# Edits to a nanobody designed against a DUF6916 family protein

The target was a DUF6916 family protein from Paenibacillus barengoltzii.

Target sequence: MSKQWGYTTAREWIGDSVLVHPEGEEALSLRLVKVIDKGAAGPYEQFSLLFSGAVDRFLRQGLYRVEHPSVGSALWMLVPVGQDEDGYVYEAAFSISKTAESSKREEKRV

Starting nanobody, numbered sequentially along the chain: QVQLVESGGGLVQAEGSLRLSCLVSGDVDFIFSEGWYRQAPGKQREFVARINFEGNTKYADSVRGRFTISKDNSKKTLYLQMGSLQPEDTAVYYCRLNTLGTYWGQGTQVTVSS

A model of the two together, with the target as the first chain:
């Protein structure tokens, strides 16, 4: 069963982790640390999710399968945007079209 | 592109206080963390303090309880409040900014006299 979500729902996940499945590697956990509102462009809602990850596993920019109870399984583009000795931060950016009845449902886009 | 300019260094007597500032200029999309390092003559550059984008701080053991790192995002300025200064704190203090890359300022001299 597919799951629909968006900006408002994602803010409730701050502090939760998602499981990322790099091809040919063990899965790893990334923690949602921030949701950035990028505003609306007409019928499109734009926002980004920022995830922190451990220093011992780096993900290069790429498309990854991600799992979370509220999302299900999806393909997300993850882009590293910061690092220091203690870890990395990745961005997943979304631009989702709203429909007349969809204020409660939103689609993910990578 | 990105420049870091430290200020606020100088000569101070032991037990005194100073506040260092680091102005971040240029186009920066995302700042992961900002910090202070120091280098005394004849020694390696050492970590002093760091604040990350979540506001979490980390301090070297030698300064914990005496120094406080903070930032003002509206002014793009990182601060280091240094209290209970001792001669051992004498060093050039460097601001560091982490994005995907690492940027350093030119440093500001702090001299603590006994």
């Amino acid at each position: 069963m597919s799951k629909q979500w968006g900006y408002t729902t994602a803010r409730e996940w701050i502090g939760d982790s998602v499981l990322v499945h790099p091809e040919g590697e063990e899965a790893l956990s990334l923690r949602l640390v921030k949701v950035i509102d990028k505003g609306a462009a007409g019928p499109y809602e734009q926002f980004s999710l920022l995830f922190s990850g451990a220093v011992d596993r780096f993900l290069r920019q790429g498309l990854y399968r991600v799992e979370h109870p509220s999302v299900g399984s999806a393909l997300w583009m993850l882009v590293p945007v910061g690092q220091d000795e203690d870890g990395y931060v990745y961005e997943a950016a979304f631009s989702i079209s709203k429909t007349a009845e969809s204020s409660k449902r939103e689609e993910k886009r990578v | 592109q990105v420049q870091l300019v430290e200020s606020g260094g100088g000569l101070v007597q032991a037990e005194g206080s100073l506040r260092l500032s680091c102005l971040v200029s240029g186009d920066v999309d995302f700042i992961f963390s900002e910090g202070w390092y120091r280098q005394a003559p004849g020694k390696q550059r050492e970590f002093v303090a760091r604040i990350n984008f979540e506001g979490n701080t980390k301090y070297a053991d030698s300064v914990r309880g005496r120094f406080t790192i903070s930032k003002d995002n509206s002014k793009k300025t990182l601060y280091l409040q240094m209290g209970s200064l001792q001669p051992e704190d004498t060093a050039v203090y460097y601001c560091r900014l982490n994005t995907l890359g690492t940027y350093w300022g030119q440093g500001t001299q702090v001299t603590v006299s006994s």

All structures and binding outcomes below were computed predictions, not measurements.

## N98D and T99S

Together, the CDR3 edits N98D and T99S were predicted to impair binding severely. In the parent, here the starting design, both residues hydrogen-bonded to the backbone of target Q83, and N98 also lay against target D84. The variant could not be placed reliably, possibly because the new aspartate repelled D84.

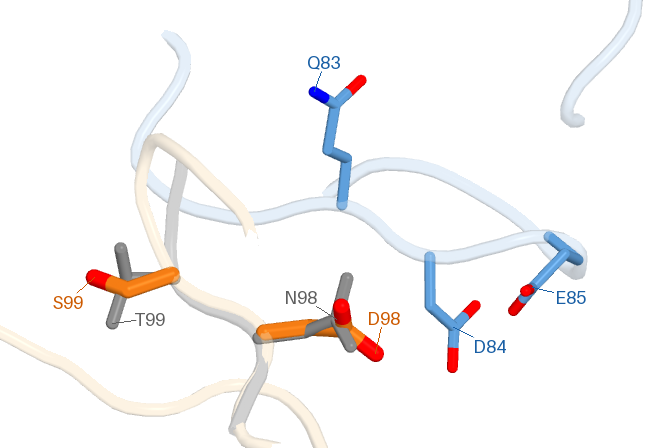
N98D and T99S overlaid on the parent's pose near target Q83, D84 and E85, with old side chains gray, new ones orange and target residues blue. In every panel, a dashed line is a polar contact in that particular model; only those that persist from model to model count as bonds in the text.

## R50Q and F53Y

In CDR2, R50Q with F53Y was predicted to be neutral, and the parent was kept. Salt bridges from R50 to target D84 and D86 gave way to hydrogen bonds with D86 and the E85 backbone. Y53 still touched target V33, lost V89 and hydrogen-bonded to R31. The pose shifted, and the new polar contacts may have offset the lost charge pairs.

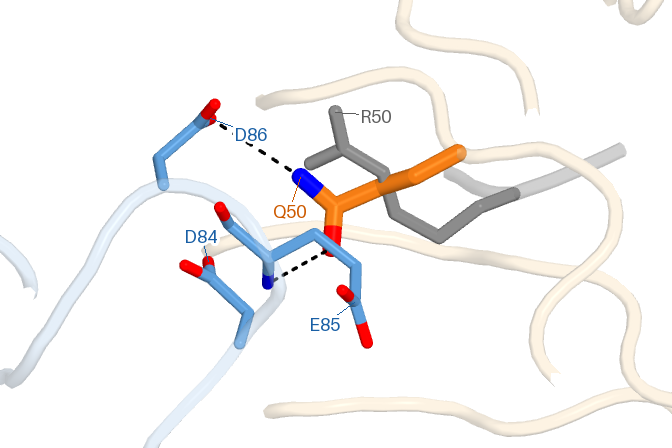
R50Q beside target D84, E85 and D86.

## R50H

R50H alone was predicted to be strongly deleterious. No dependable pose emerged. Histidine, short and mostly uncharged, probably could neither replace arginine's salt bridges to target D84 and D86 nor reach the partners available to glutamine.

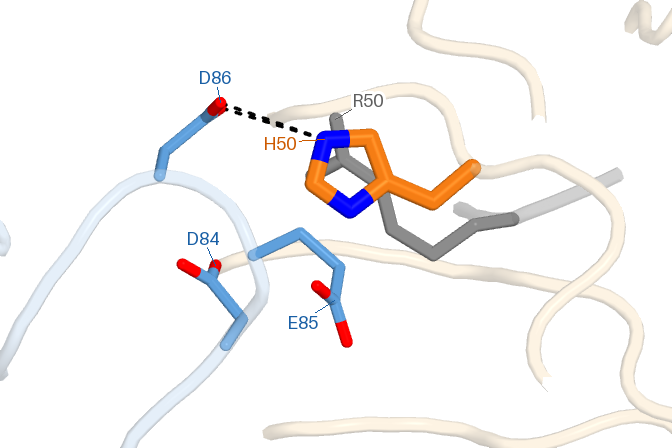
R50H beside target D84, E85 and D86.

## F32Y

The CDR1 edit F32Y was predicted to improve binding greatly, and this variant became the parent. Both rings rested against target G82, Q83, D84, G87, Y88 and V89, on the strands flanking the acidic E85–D86 loop. Tyrosine's hydroxyl added no identified hydrogen bond, so the contacts did not explain the gain.

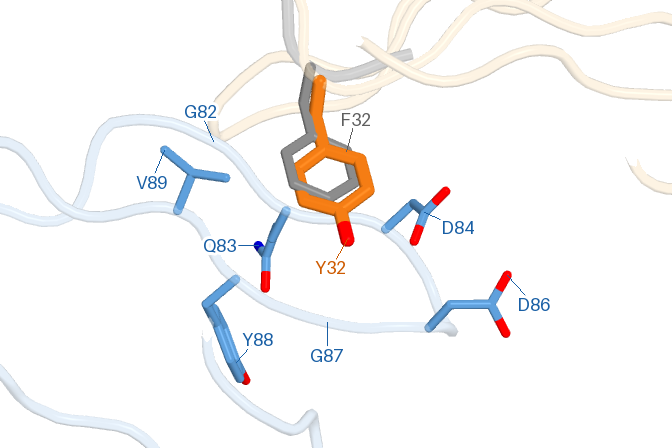
F32Y among target G82 to D84 and D86 to V89.

## T99P and L100Y

Combining T99P and L100Y in CDR3 was predicted to impair binding sharply. Both parent residues made backbone hydrogen bonds to target Q83, and L100 also contacted target P80 and V81. The variant's placement was uncertain. Proline lacks an amide hydrogen and may have disrupted the backbone pairing, while tyrosine may have been too bulky.

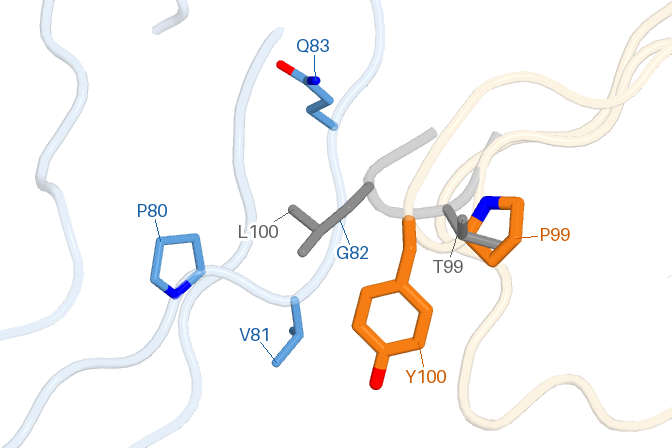
T99P and L100Y overlaid on the parent's pose near target P80 to Q83.

## F30A

F30A, in CDR1, was predicted to be highly deleterious. Phenylalanine had covered a largely hydrophobic patch formed by target L50, V81, G82 and V89, whereas alanine only grazed target K34. The pose changed, with binder Y32 leaving target G82, Q83 and D84 for V33 and L50. This suggested that the F30 ring helped anchor CDR1.

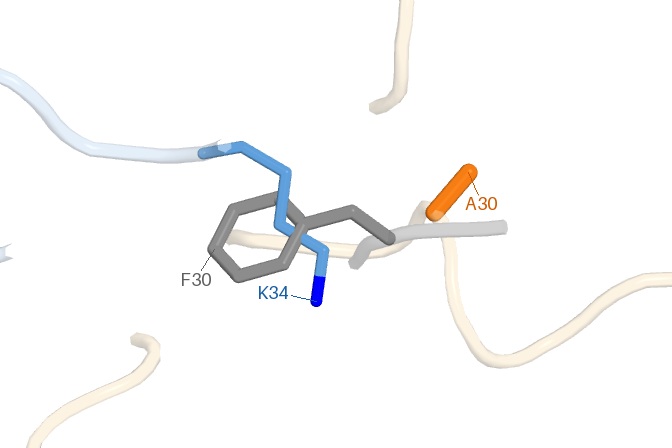
F30A near target K34, with the parent overlaid on the new pose.

## F30R and T99S

The pairing of F30R in CDR1 with T99S in CDR3 was predicted to impair binding greatly. No trustworthy complex was obtained. A charged arginine would probably suit the hydrophobic patch beneath F30 poorly, although the serine edit, at a position paired with target Q83, could also have contributed.

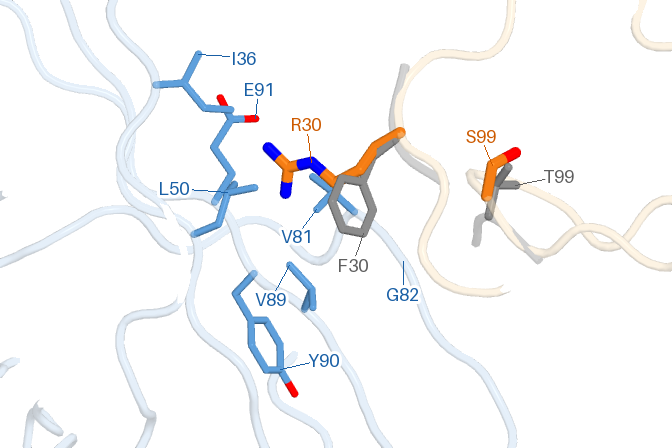
F30R and T99S overlaid on the parent's pose near target L50, V81, G82 and V89.

## R96K and N98S

R96K and N98S, both in CDR3, were jointly predicted to be strongly deleterious. R96 had formed a salt bridge with target E85, and N98 a hydrogen bond with the target Q83 backbone. The shorter replacements may have failed to reach these partners, but the pose was too uncertain to tell.

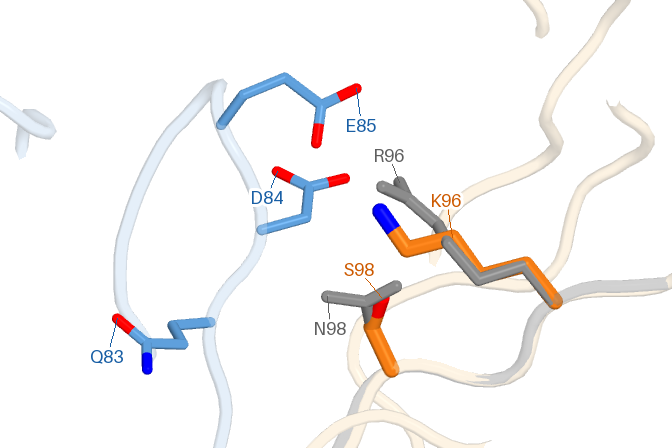
R96K and N98S overlaid on the parent's pose near target Q83, D84 and E85.

## L100M

The CDR3 edit L100M was predicted to be beneficial and was carried forward alongside Y32. Methionine preserved leucine's contacts with target P80 and V81 and its backbone hydrogen bond to Q83, while adding packing against F58, G82 and Q83. Its longer, unbranched side chain probably followed this surface more closely.

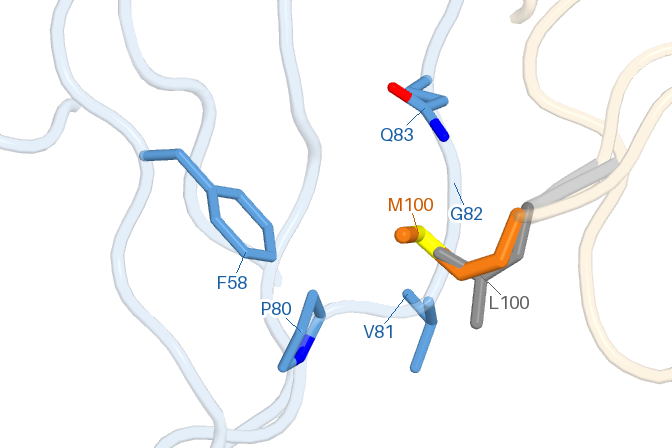
L100M with target F58 and P80 to Q83.

## N98D

On its own, N98D was predicted to impair binding severely, so this CDR3 edit did not need T99S to do harm. The variant lacked a reliable pose. Aspartate resembles asparagine in shape, but it probably lost the hydrogen bond to the target Q83 backbone and put negative charge beside target D84.

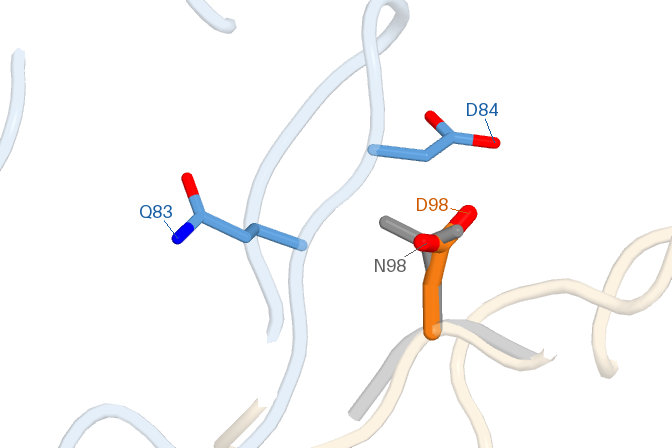
N98D overlaid on the parent's pose near target Q83 and D84.

## R96T

R96T in CDR3 was predicted to be highly deleterious. Threonine made no persistent target contact, removing this position's salt bridge to target E85. Binder N98 lost its hydrogen bond to target Q83, and M100 its packing there. Binder R50 picked up a salt bridge to E85, which apparently did not compensate.

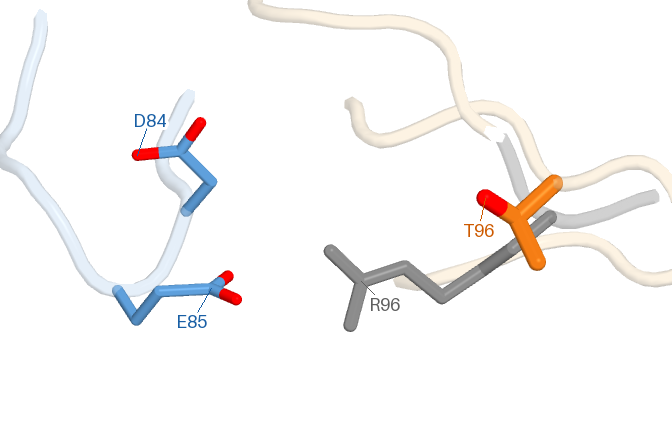
R96T near target D84 and E85.

## Y32W and R50E

Introducing Y32W in CDR1 and R50E in CDR2 was predicted to impair binding sharply. The binder could not be positioned with confidence. Glutamate was probably repelled by target D84 and D86, arginine's former partners, and tryptophan may have crowded the strands beneath Y32; their effects were not separated.

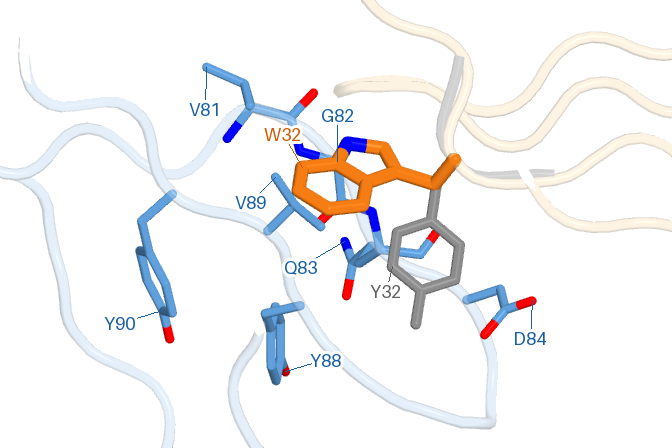
Y32W overlaid on the parent's pose near target V81 to D84 and Y88 to Y90.

## Y32M and N56I

Y32M in CDR1 with N56I in CDR2 was predicted to improve binding, and both edits entered the parent. Methionine retained all of tyrosine's packing partners except target G87, while neither residue at position 56 engaged the target consistently. Elsewhere, binder R50 gained packing and a salt bridge with target E85, and framework Y37 regained a hydrogen bond to it that the starting design had made. Closer engagement of the acidic loop may explain the gain, which could not be assigned to either edit.

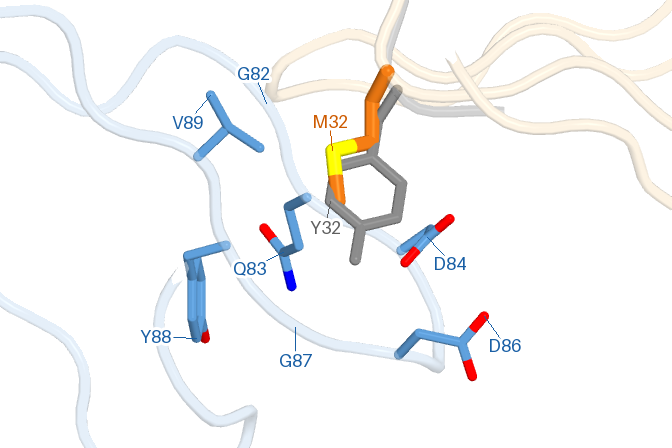
Y32M among target G82 to D84 and D86 to V89.

## G55D

The CDR2 edit G55D was predicted to be neutral and was not retained. Neither glycine nor aspartate made a lasting target contact, which probably explained why negative charge was tolerated here.

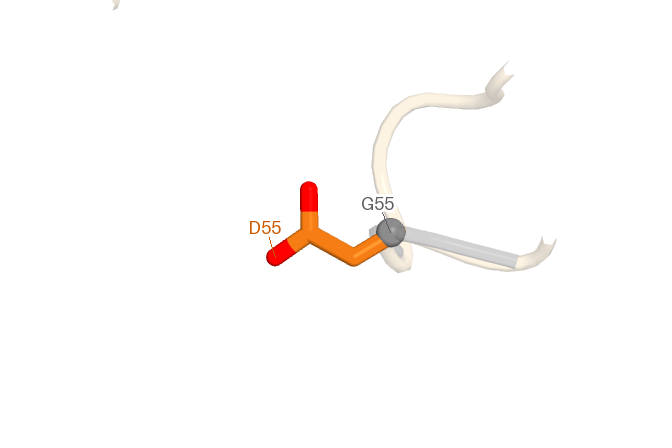
G55D, with no target residue close enough to draw.

## G55D and T57I

Pairing G55D with T57I was predicted to leave binding essentially unchanged, so the parent stood. Both CDR2 positions stayed out of regular contact with the target, apparently leaving the new isoleucine nothing to pack against.

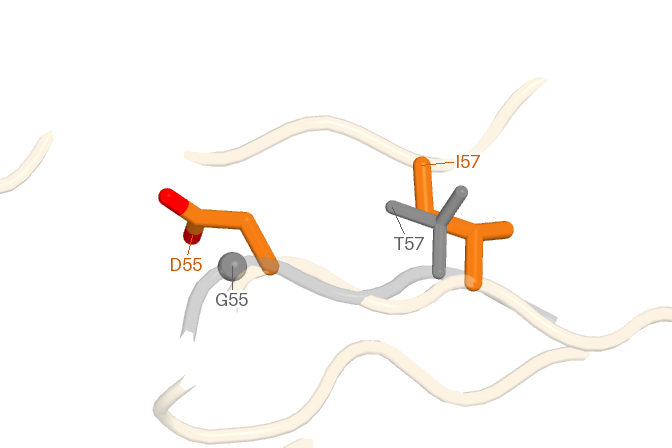
G55D and T57I, with no target residue nearby.

## V28I and T57I

V28I in CDR1 with T57I in CDR2 was predicted to be neutral, and neither edit was kept. These positions had no stable target contact before or after. Binder R50 lost its salt bridge to target D84 at no evident cost, perhaps because those to E85 and D86 remained.

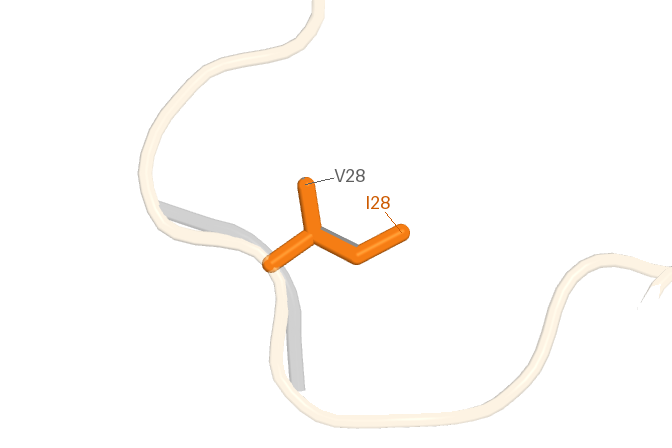
V28I, with no target residue within drawing range.

## M32F and T99S

M32F in CDR1 combined with T99S in CDR3 was predicted to be strongly deleterious and was not adopted. Serine preserved the backbone pairing with target Q83, but position 32 lost target Y88, binder F30 lost target G82, and M100 no longer packed against Q83. These modest changes did not fully explain so large a drop. Phenylalanine had also fared much worse than tyrosine at position 32, but T99S was never tested alone.

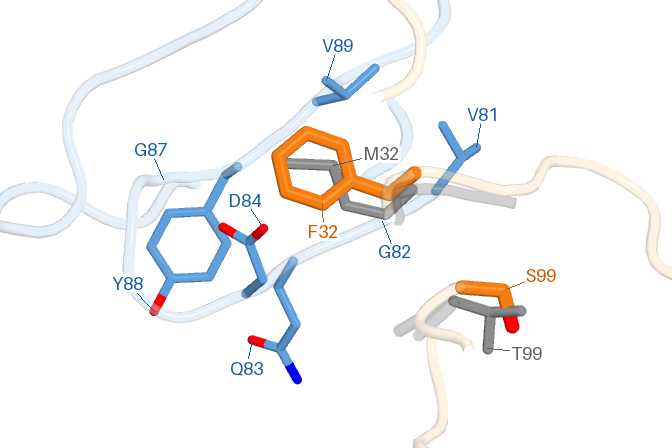
M32F and T99S with target V81 to D84 and G87 to V89.

## The design carrying F32M, N56I and L100M

The best design overall carried F32M (by way of tyrosine), N56I and L100M. Together these edits were predicted to improve binding greatly over the start, and the interface was modelled with confidence.

Final sequence: QVQLVESGGGLVQAEGSLRLSCLVSGDVDFIMSEGWYRQAPGKQREFVARINFEGITKYADSVRGRFTISKDNSKKTLYLQMGSLQPEDTAVYYCRLNTMGTYWGQGTQVTVSS

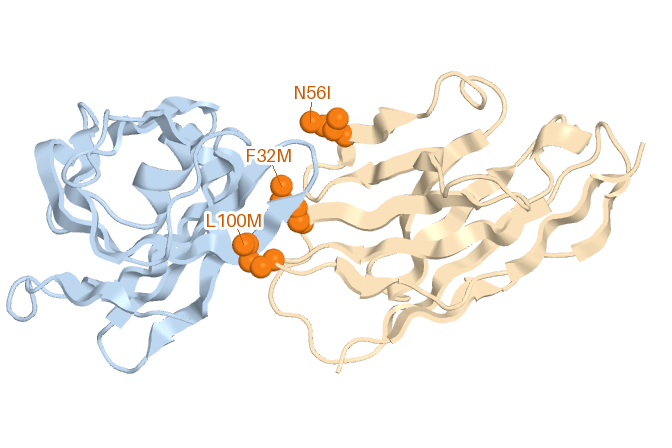
The whole final complex, with the target pale blue, the binder pale orange and side chains that differ from the start as orange spheres.

The predictions favored a binder that met the target's acidic D84, E85 and D86 with positive charges and hydrogen-bond donors. Binder R50, K58 and R96 supplied salt bridges, supported by S33 and Y37, while N98 and T99 held the neighboring target Q83 backbone. Single edits supported keeping arginine at 50 and 96 and asparagine at 98, although glutamine at 50 was tolerated alongside F53Y.

On the adjacent strands, the models favored hydrophobic packing: phenylalanine at binder position 30, flexible methionine at 100, and tyrosine or, together with I56, methionine at 32. Binder F53 covered target V33 and V89, and E54 paired with target R31.

The predictions argued against shrinking binder F30 or R96, placing histidine at 50, or introducing negative charge facing the target's acidic residues. Every variant that altered T99 fared poorly, though always with a second edit, and the changes tried at peripheral positions 28, 55 and 57 offered no predicted benefit.